# Mutating an antibody against a head-to-tail stopper

The target is the head-to-tail stopper from Hyphomicrobiales: MSAVPSAAAAQQRAYRRQFAKSGETVTFRRGTGPTGRNISVRARVTTFRADEIVGDIQQSDLKVVVLAEDVTFDPPFEKGDRILVHGRTMTIVGPPNDKTRRVGGVLIAYEFAVRG

The starting antibody Fv, numbered sequentially along each chain: VH: QVQLVESGGGVVHPGRSLRLSCAASGFSLSEMDMHWVRQAPGKGLEWVAVIAMDEENKYYGDSVKGRFTISRDNSKNTLYLQMHSLRAEDTAVYYCAKGHYEEVGTGGLSSNNSGYVWGQGTLVTVSS VL: QSVLTQPPSVSEAPRQRVTISCSGSSSIDIDDDLNWYQQLPGKAPKLLIYYINKRASGVSDRFSGSKSGTSASLAISGLQSEDEADYYCAADDESKKQWVFGTGTKVTVL

This is the structural model for those sequences.
């Protein structure tokens, strides 16, 4: 058994409420067979500002923020994973960011770019 | 409520064609993998075809490849199976099935919407 | 087409436990994507277990799934007369891009 520190738990609740209210559904797909594994979660999907376009990120890419607790794949991300966003199947650009959205050492959310 | 209703089955002679339909309600076909699965009388289940979330990914079982075509019309939320060069061994109940999704997280979505949903089937009989 | 092999039938007395095996050729990679279906006489198949060991909504905890190596198993504990049905495993053959159903197992309650 484990417990989440109270500050991290508070932040998780805040994210859950925001994503329920103003987020949108995205679907993660893993596997190359005809049935694959699909999980649908709430996420924040936005565009990148010009000052955020670095490395391989393009202006037409989308930024996705998803609760770490909702990414139930093991490992959480893998080469070949696809994401259905706005009715389009997209791929992840670069490694997902698991560094900045933390409270008290607890990862709250992933952030990454997708391209279709 | 998610529901699938197959239609278009009937009795046809060998060598003829038939098109099956599967009307979907409670979800959008464009966001799901959709399958046809058949069952000959007294036999087990045999997978026939899938059309993946985008219409570019279609796959077929060996016994029907080259003779059957799966498609969907998203404006009618309807899945189709076009069958050509029908043979006696194509006689079966044909089911459509919605692909599996696991719904996770905070938006009130639950695992209750997980898993394949199957229609009740439509019988195709190919006989002289 | 690839084959998932199941015993043709299993039987046991009420309240006992039965186990149904499902094994494939080397071309079928039973990782996370194996499902189990129940088909009552005259009915469409119903999902019982997905992703090896997760129960579908509304399925009794008497049903459980597991995997060992390249073989999967469905267990039914506390066997009841309403469990008499045909049971199928299903998995992807990813190299052929085909969904494969098992040969089916008839469960009889003695």

All structures and binding outcomes here are computed predictions, and none comes from an experiment.

## Candidate 1

What does VH M53Q + VH Y59V + VL K54Q do to the starting design? The candidate scores far below this template, meaning the best design so far.

In the template, VH Met53 and Tyr59 in CDR-H2 rest on target Arg29 and Pro34, respectively. VL Lys54 lies near target Arg37, so neutral glutamine might ease repulsion, but lost packing may outweigh that. The candidate cannot be placed reliably, leaving its contacts unknown.

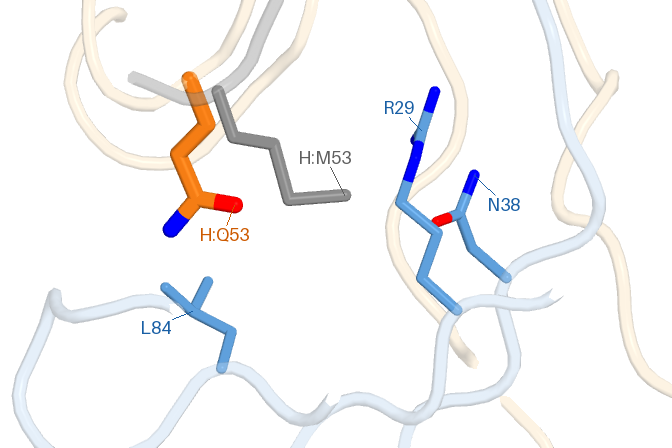
VH M53Q is overlaid on the template pose near target Arg29, Asn38 and Leu84, with the old side chain gray, the new orange and target residues blue. Here and below, any dashes link polar atoms that lie close in one sampled model; a bond that most other predictions lack is treated as absent in the text.

## Candidate 2

Do the aromatic rings of VH E103Y + T106W suit CDR-H3? Binding is predicted to be much weaker.

VH Glu103 only grazes target Ser40, while VH Thr106 sits against target Arg16 and Leu67. Tryptophan may be too bulky there, though no dependable pose confirms it.

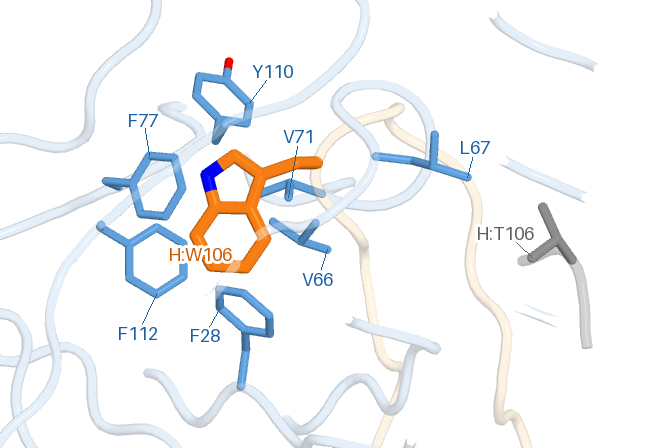
VH T106W is overlaid on the template pose among target Phe28, Val66, Leu67 and Tyr110.

## Candidate 3

How does VH T106A + VH Y116E + VL D92T fare? It scores below the template, and its placement is uncertain.

VL Asp92 in CDR-L3 lies along target Gly33, Pro34 and Thr35, hydrogen bonding to Thr35 and the backbone of Thr35 and Gly36. Threonine may not reproduce that network. The VH mutations also remove the Tyr116 ring from target Thr35 and shorten Thr106.

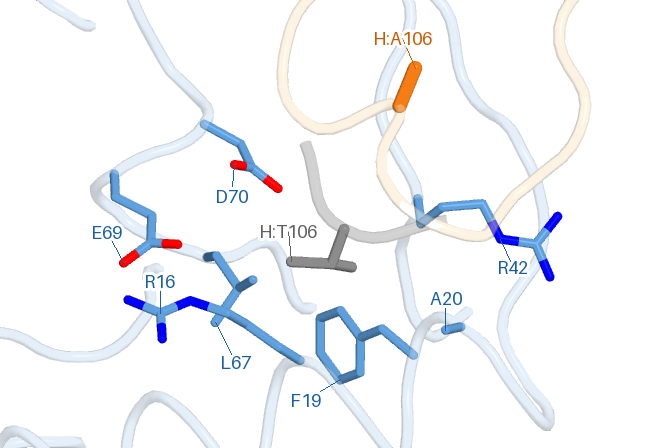
VH T106A is superimposed on the template pose beside target Arg16, Phe19 and Leu67.

## Candidate 4

What if VH V104P + G105P + T106F rewrites three consecutive CDR-H3 residues? The combination is computed to be unfavorable.

VH Val104 touches target Ile39 and Asp70 and pairs backbones with target Ser40, while VH Gly105 skims that Asp70. Two prolines followed by a large ring could distort the loop, but the modelled complex is too uncertain to tell.

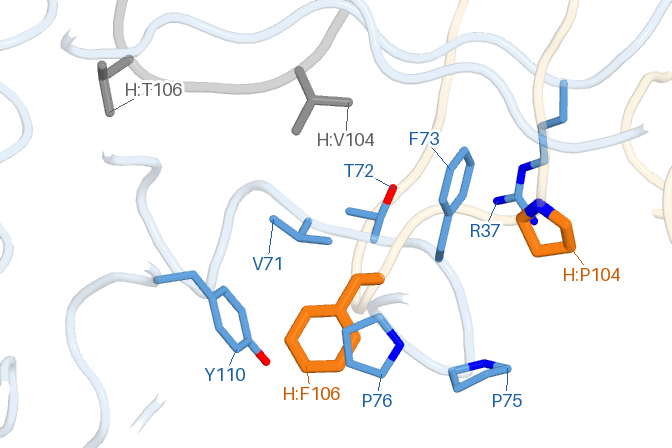
VH V104P + T106F is overlaid on the template pose with target Arg37, Val71, Thr72 and Phe73.

## Candidate 5

Where does VH D33E + H35V + M53W land? Far below the template, with no trustworthy pose.

VH Asp33 in CDR-H1 forms a salt bridge with target Arg29, which VH Met53 also touches, and VH His35 brushes target Pro34 and Thr35. Glutamate keeps the charge, but a longer acid together with tryptophan may crowd the arginine.

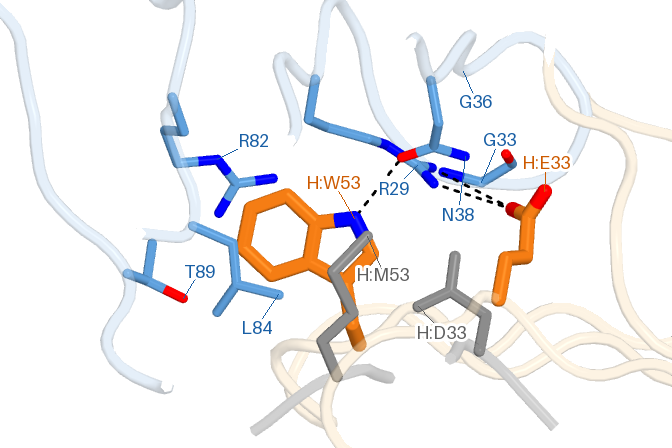
VH D33E + M53W appears with target Arg29, Asn38, Arg82 and Leu84.

## Candidate 6

What follows from VH D33A + VL Q98L? This pair is predicted to bind far more weakly.

Alanine cannot form the salt bridge to target Arg29, whereas VL Gln98 has only a glancing contact with target Pro34 to lose. The missing charge is the likelier cause, although the mutations are not separated and the new contacts are unresolved.

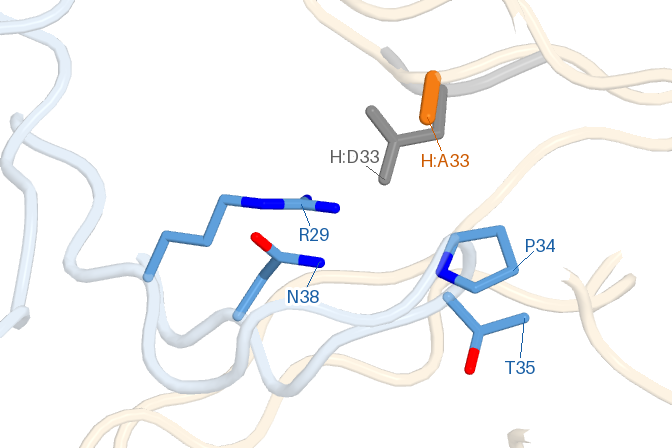
VH D33A is superimposed on the template pose near target Arg29, Pro34, Thr35 and Asn38.

## Candidate 7

How does VH T106S + VL K97D compare? It is computed to be strongly unfavorable.

VL Lys97 lies against target Thr32 and hydrogen bonds to its side chain and backbone. Aspartate is shorter and cannot donate those bonds, while serine at VH 106 drops a methyl group near target Leu67. Without a reliable pose, either could be responsible.

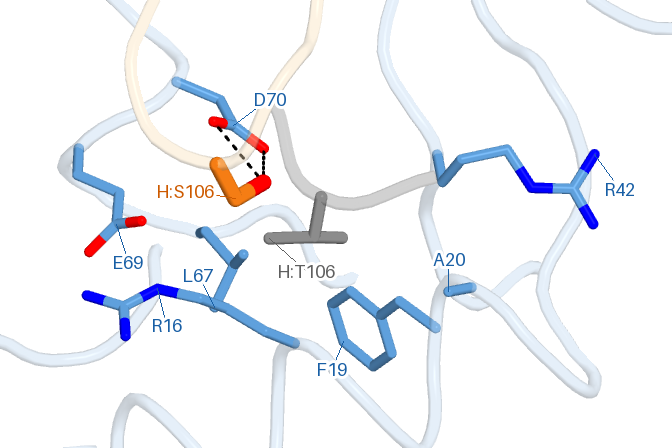
VH T106S is shown with target Arg16, Phe19, Arg42 and Leu67.

## Candidate 8

What happens when only the light chain changes, through VL K54W + D92V + E94Q? The candidate scores far below the template.

The positive charge near target Arg37 disappears, but valine cannot supply the side-chain hydrogen bonds of VL Asp92, and the bond from VL Glu94 to target Thr32 may change. Predicted placement is doubtful, so the cause remains open.

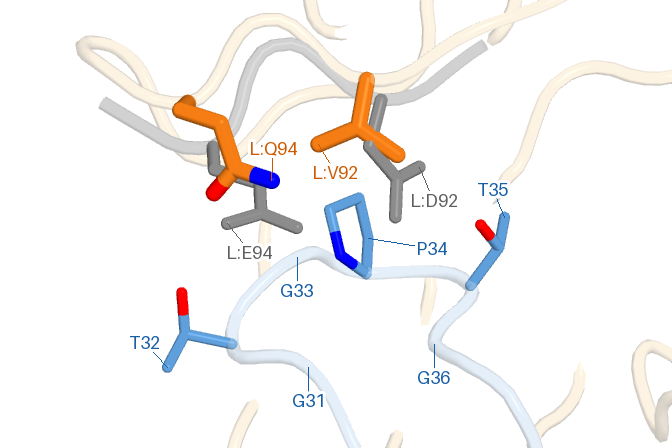
VL D92V + E94Q is overlaid on the template pose along target Gly31 to Gly36.

## Candidate 9

Is VH Y101P + VH V104P + VL K97G favorable? No, predicted binding is much weaker.

The mutations remove the VH Tyr101 ring from target Thr27 and Asn38, and the VL lysine from target Thr32. The prolines also flank VH Glu102, whose backbone pairs with target Asn38 and Ser40. They might strain this pairing, though no convincing pose emerges.

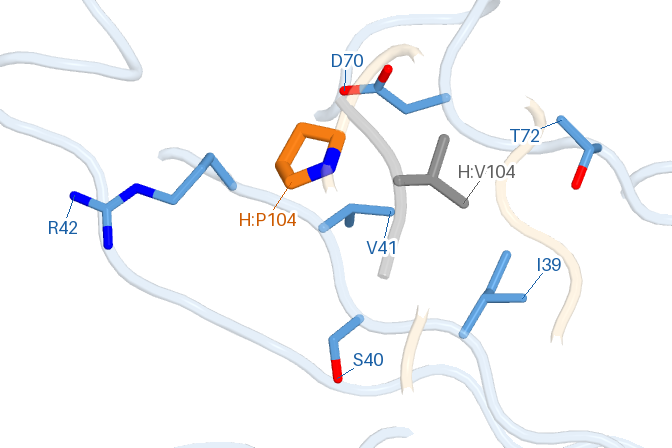
VH V104P is drawn beside target Ile39, Ser40, Val41 and Asp70.

## Candidate 10

What comes of VH G107D + VL D92G + VL E94L? It scores about level with the template, which stays.

The antibody adopts a different pose. VL Gly92 merely grazes target Gly33, and VL Leu94 trades the hydrogen bond to target Thr32 for faint contacts nearby. VH Asp107 brushes target Asp56, where glycine had no steady partner. These sparse contacts do not explain the tie.

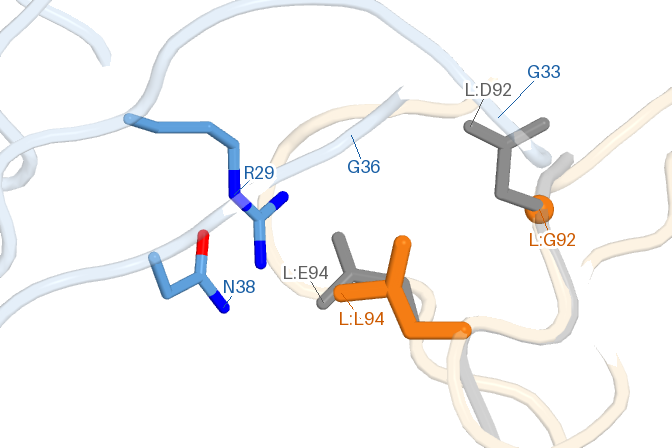
VL D92G + E94L appears near target Arg29, Gly33, Gly36 and Asn38, with the template overlaid on the candidate's pose.

## Candidate 11

Do the aromatic rings of VH M32Y + A52W suit CDR-H1 and CDR-H2? This candidate is predicted to bind far more tightly and becomes the template.

VH Ala52 has no steady contact, but tryptophan packs against target Arg29 and Arg82 and hydrogen bonds to the backbone of target Pro34. Indole suits such a site, offering arginines a broad face and a carbonyl an NH donor. VH 32 makes no steady contact before or after, so Trp52 probably contributes more, though it is never tested alone.

Elsewhere, VH Asp54 gains a hydrogen bond to target Thr89 and VH Val104 reaches target Val41, while VL Lys97 loses its bond to the target Thr32 side chain.

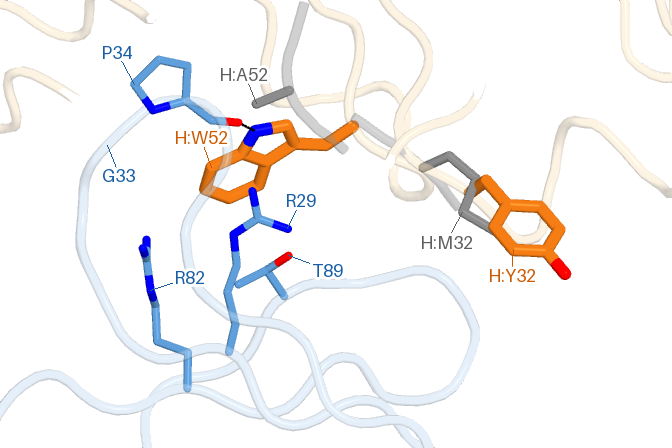
VH M32Y + A52W is shown with target Arg29, Pro34, Arg82 and Thr89.

## Candidate 12

What does VH M53L + VH G108T + VL D32N do to the new template? It is computed to be unfavorable and is dropped.

VH Met53 now rests on target Leu84, as does leucine. VH 108 has no steady partner either way, and VL Asn32 loses aspartate's light touch on target Arg37. The cost may be indirect, since VH Tyr59, Val104 and Thr106 lose packing against target Pro34, Val41 and Arg42, respectively.

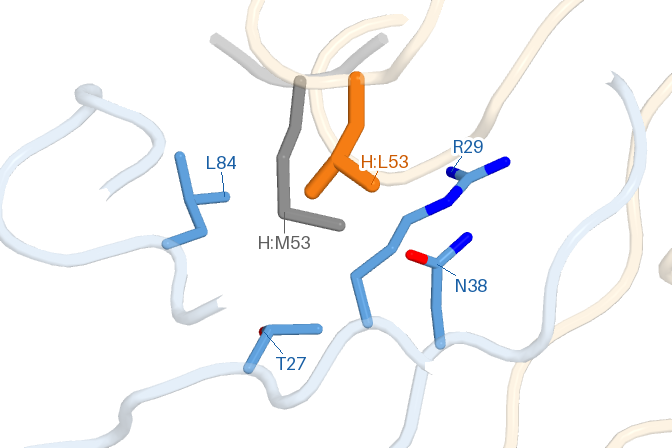
VH M53L is drawn among target Thr27, Arg29, Asn38 and Leu84.

## Candidate 13

How does VH Y101T + VL D92R + VL K97N perform? Predicted binding is essentially unchanged, and the template stays.

VH Thr101 keeps tyrosine's contact with target Asn38 but not Ser40. VL Arg92 gives up aspartate's network, yet still touches target Thr35 and bonds to the target Thr32 backbone, a link VL Asn97 loses. VH Trp52 shifts its hydrogen bond from target Pro34 to Gly33, and VH Asp33 gains one to target Asn38. Gains and losses plausibly cancel.

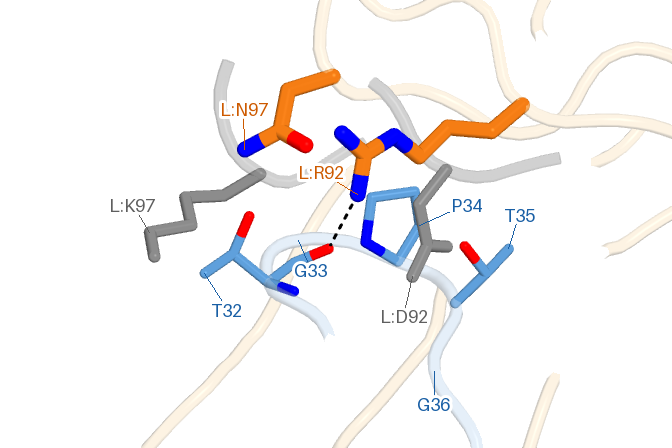
VL D92R + K97N appears along target Thr32 to Gly36.

## Candidate 14

What about VH Y101V + VH V104P + VL D32N? It scores above the template and replaces it.

VH Val101 keeps target Asn38 and Ser40 and adds Ile39. VH Pro104 retains packing with target Ile39, Val41, Asp70 and Thr72 but forfeits the backbone bond to Ser40. VL Asn32 again lets go of target Arg37. Meanwhile, VH Met53 gains target Thr27, and VH Thr106 loses target Phe19 and Arg42.

Valine favors extended backbones, and a lone proline may steady the loop. Candidates 4 and 9 also carry V104P, but with a second proline and on the earlier template, so context probably matters.

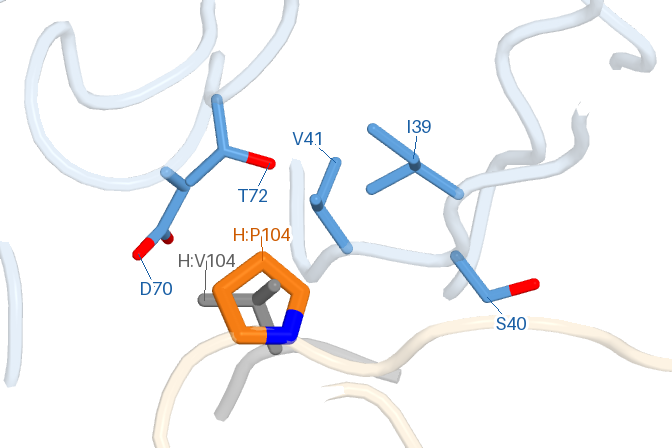
VH V104P is shown against target Ile39, Ser40, Val41, Asp70 and Thr72.

## The resulting design and what this target wants

Candidate 14 is the best overall, carrying VH M32Y + A52W + Y101V + V104P and VL D32N. It has a confidently modelled interface and is predicted to bind far more tightly than the start.

Its sequence: VH: QVQLVESGGGVVHPGRSLRLSCAASGFSLSEYDMHWVRQAPGKGLEWVAVIWMDEENKYYGDSVKGRFTISRDNSKNTLYLQMHSLRAEDTAVYYCAKGHVEEPGTGGLSSNNSGYVWGQGTLVTVSS VL: QSVLTQPPSVSEAPRQRVTISCSGSSSIDIDNDLNWYQQLPGKAPKLLIYYINKRASGVSDRFSGSKSGTSASLAISGLQSEDEADYYCAADDESKKQWVFGTGTKVTVL

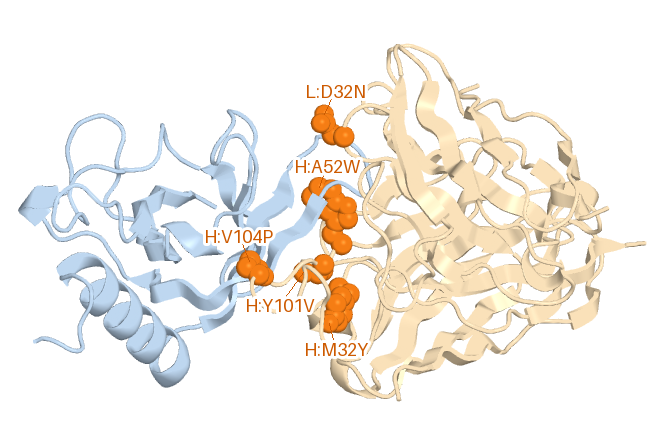
The whole final complex shows the target in pale blue, the binder in pale orange and the mutated side chains as orange spheres.

The predictions favor surrounding target Arg29 with aspartate at VH 33 and tryptophan at VH 52, supported by VH Met53 on target Thr27 and Leu84 and VH Asp54 on target Thr89. They also favor hydrophobic cover for the target loop, with VH Trp47, Val50 and Tyr59 on its Pro34 and VL Trp99 on its Thr35. VL Asp92 and Lys97 add hydrogen bonds there, though some combinations replace them without predicted loss.

Along the target strand from Asn38 to Val41, the favored arrangement is backbone pairing through VH Glu102, which also forms a salt bridge with target Arg37, flanked by compact nonpolar residues at VH 101 and 104.

The predictions discourage replacing VH Asp33, Met53 or Thr106, or putting two prolines into CDR-H3. Each warning is tentative, because those changes always come with other mutations.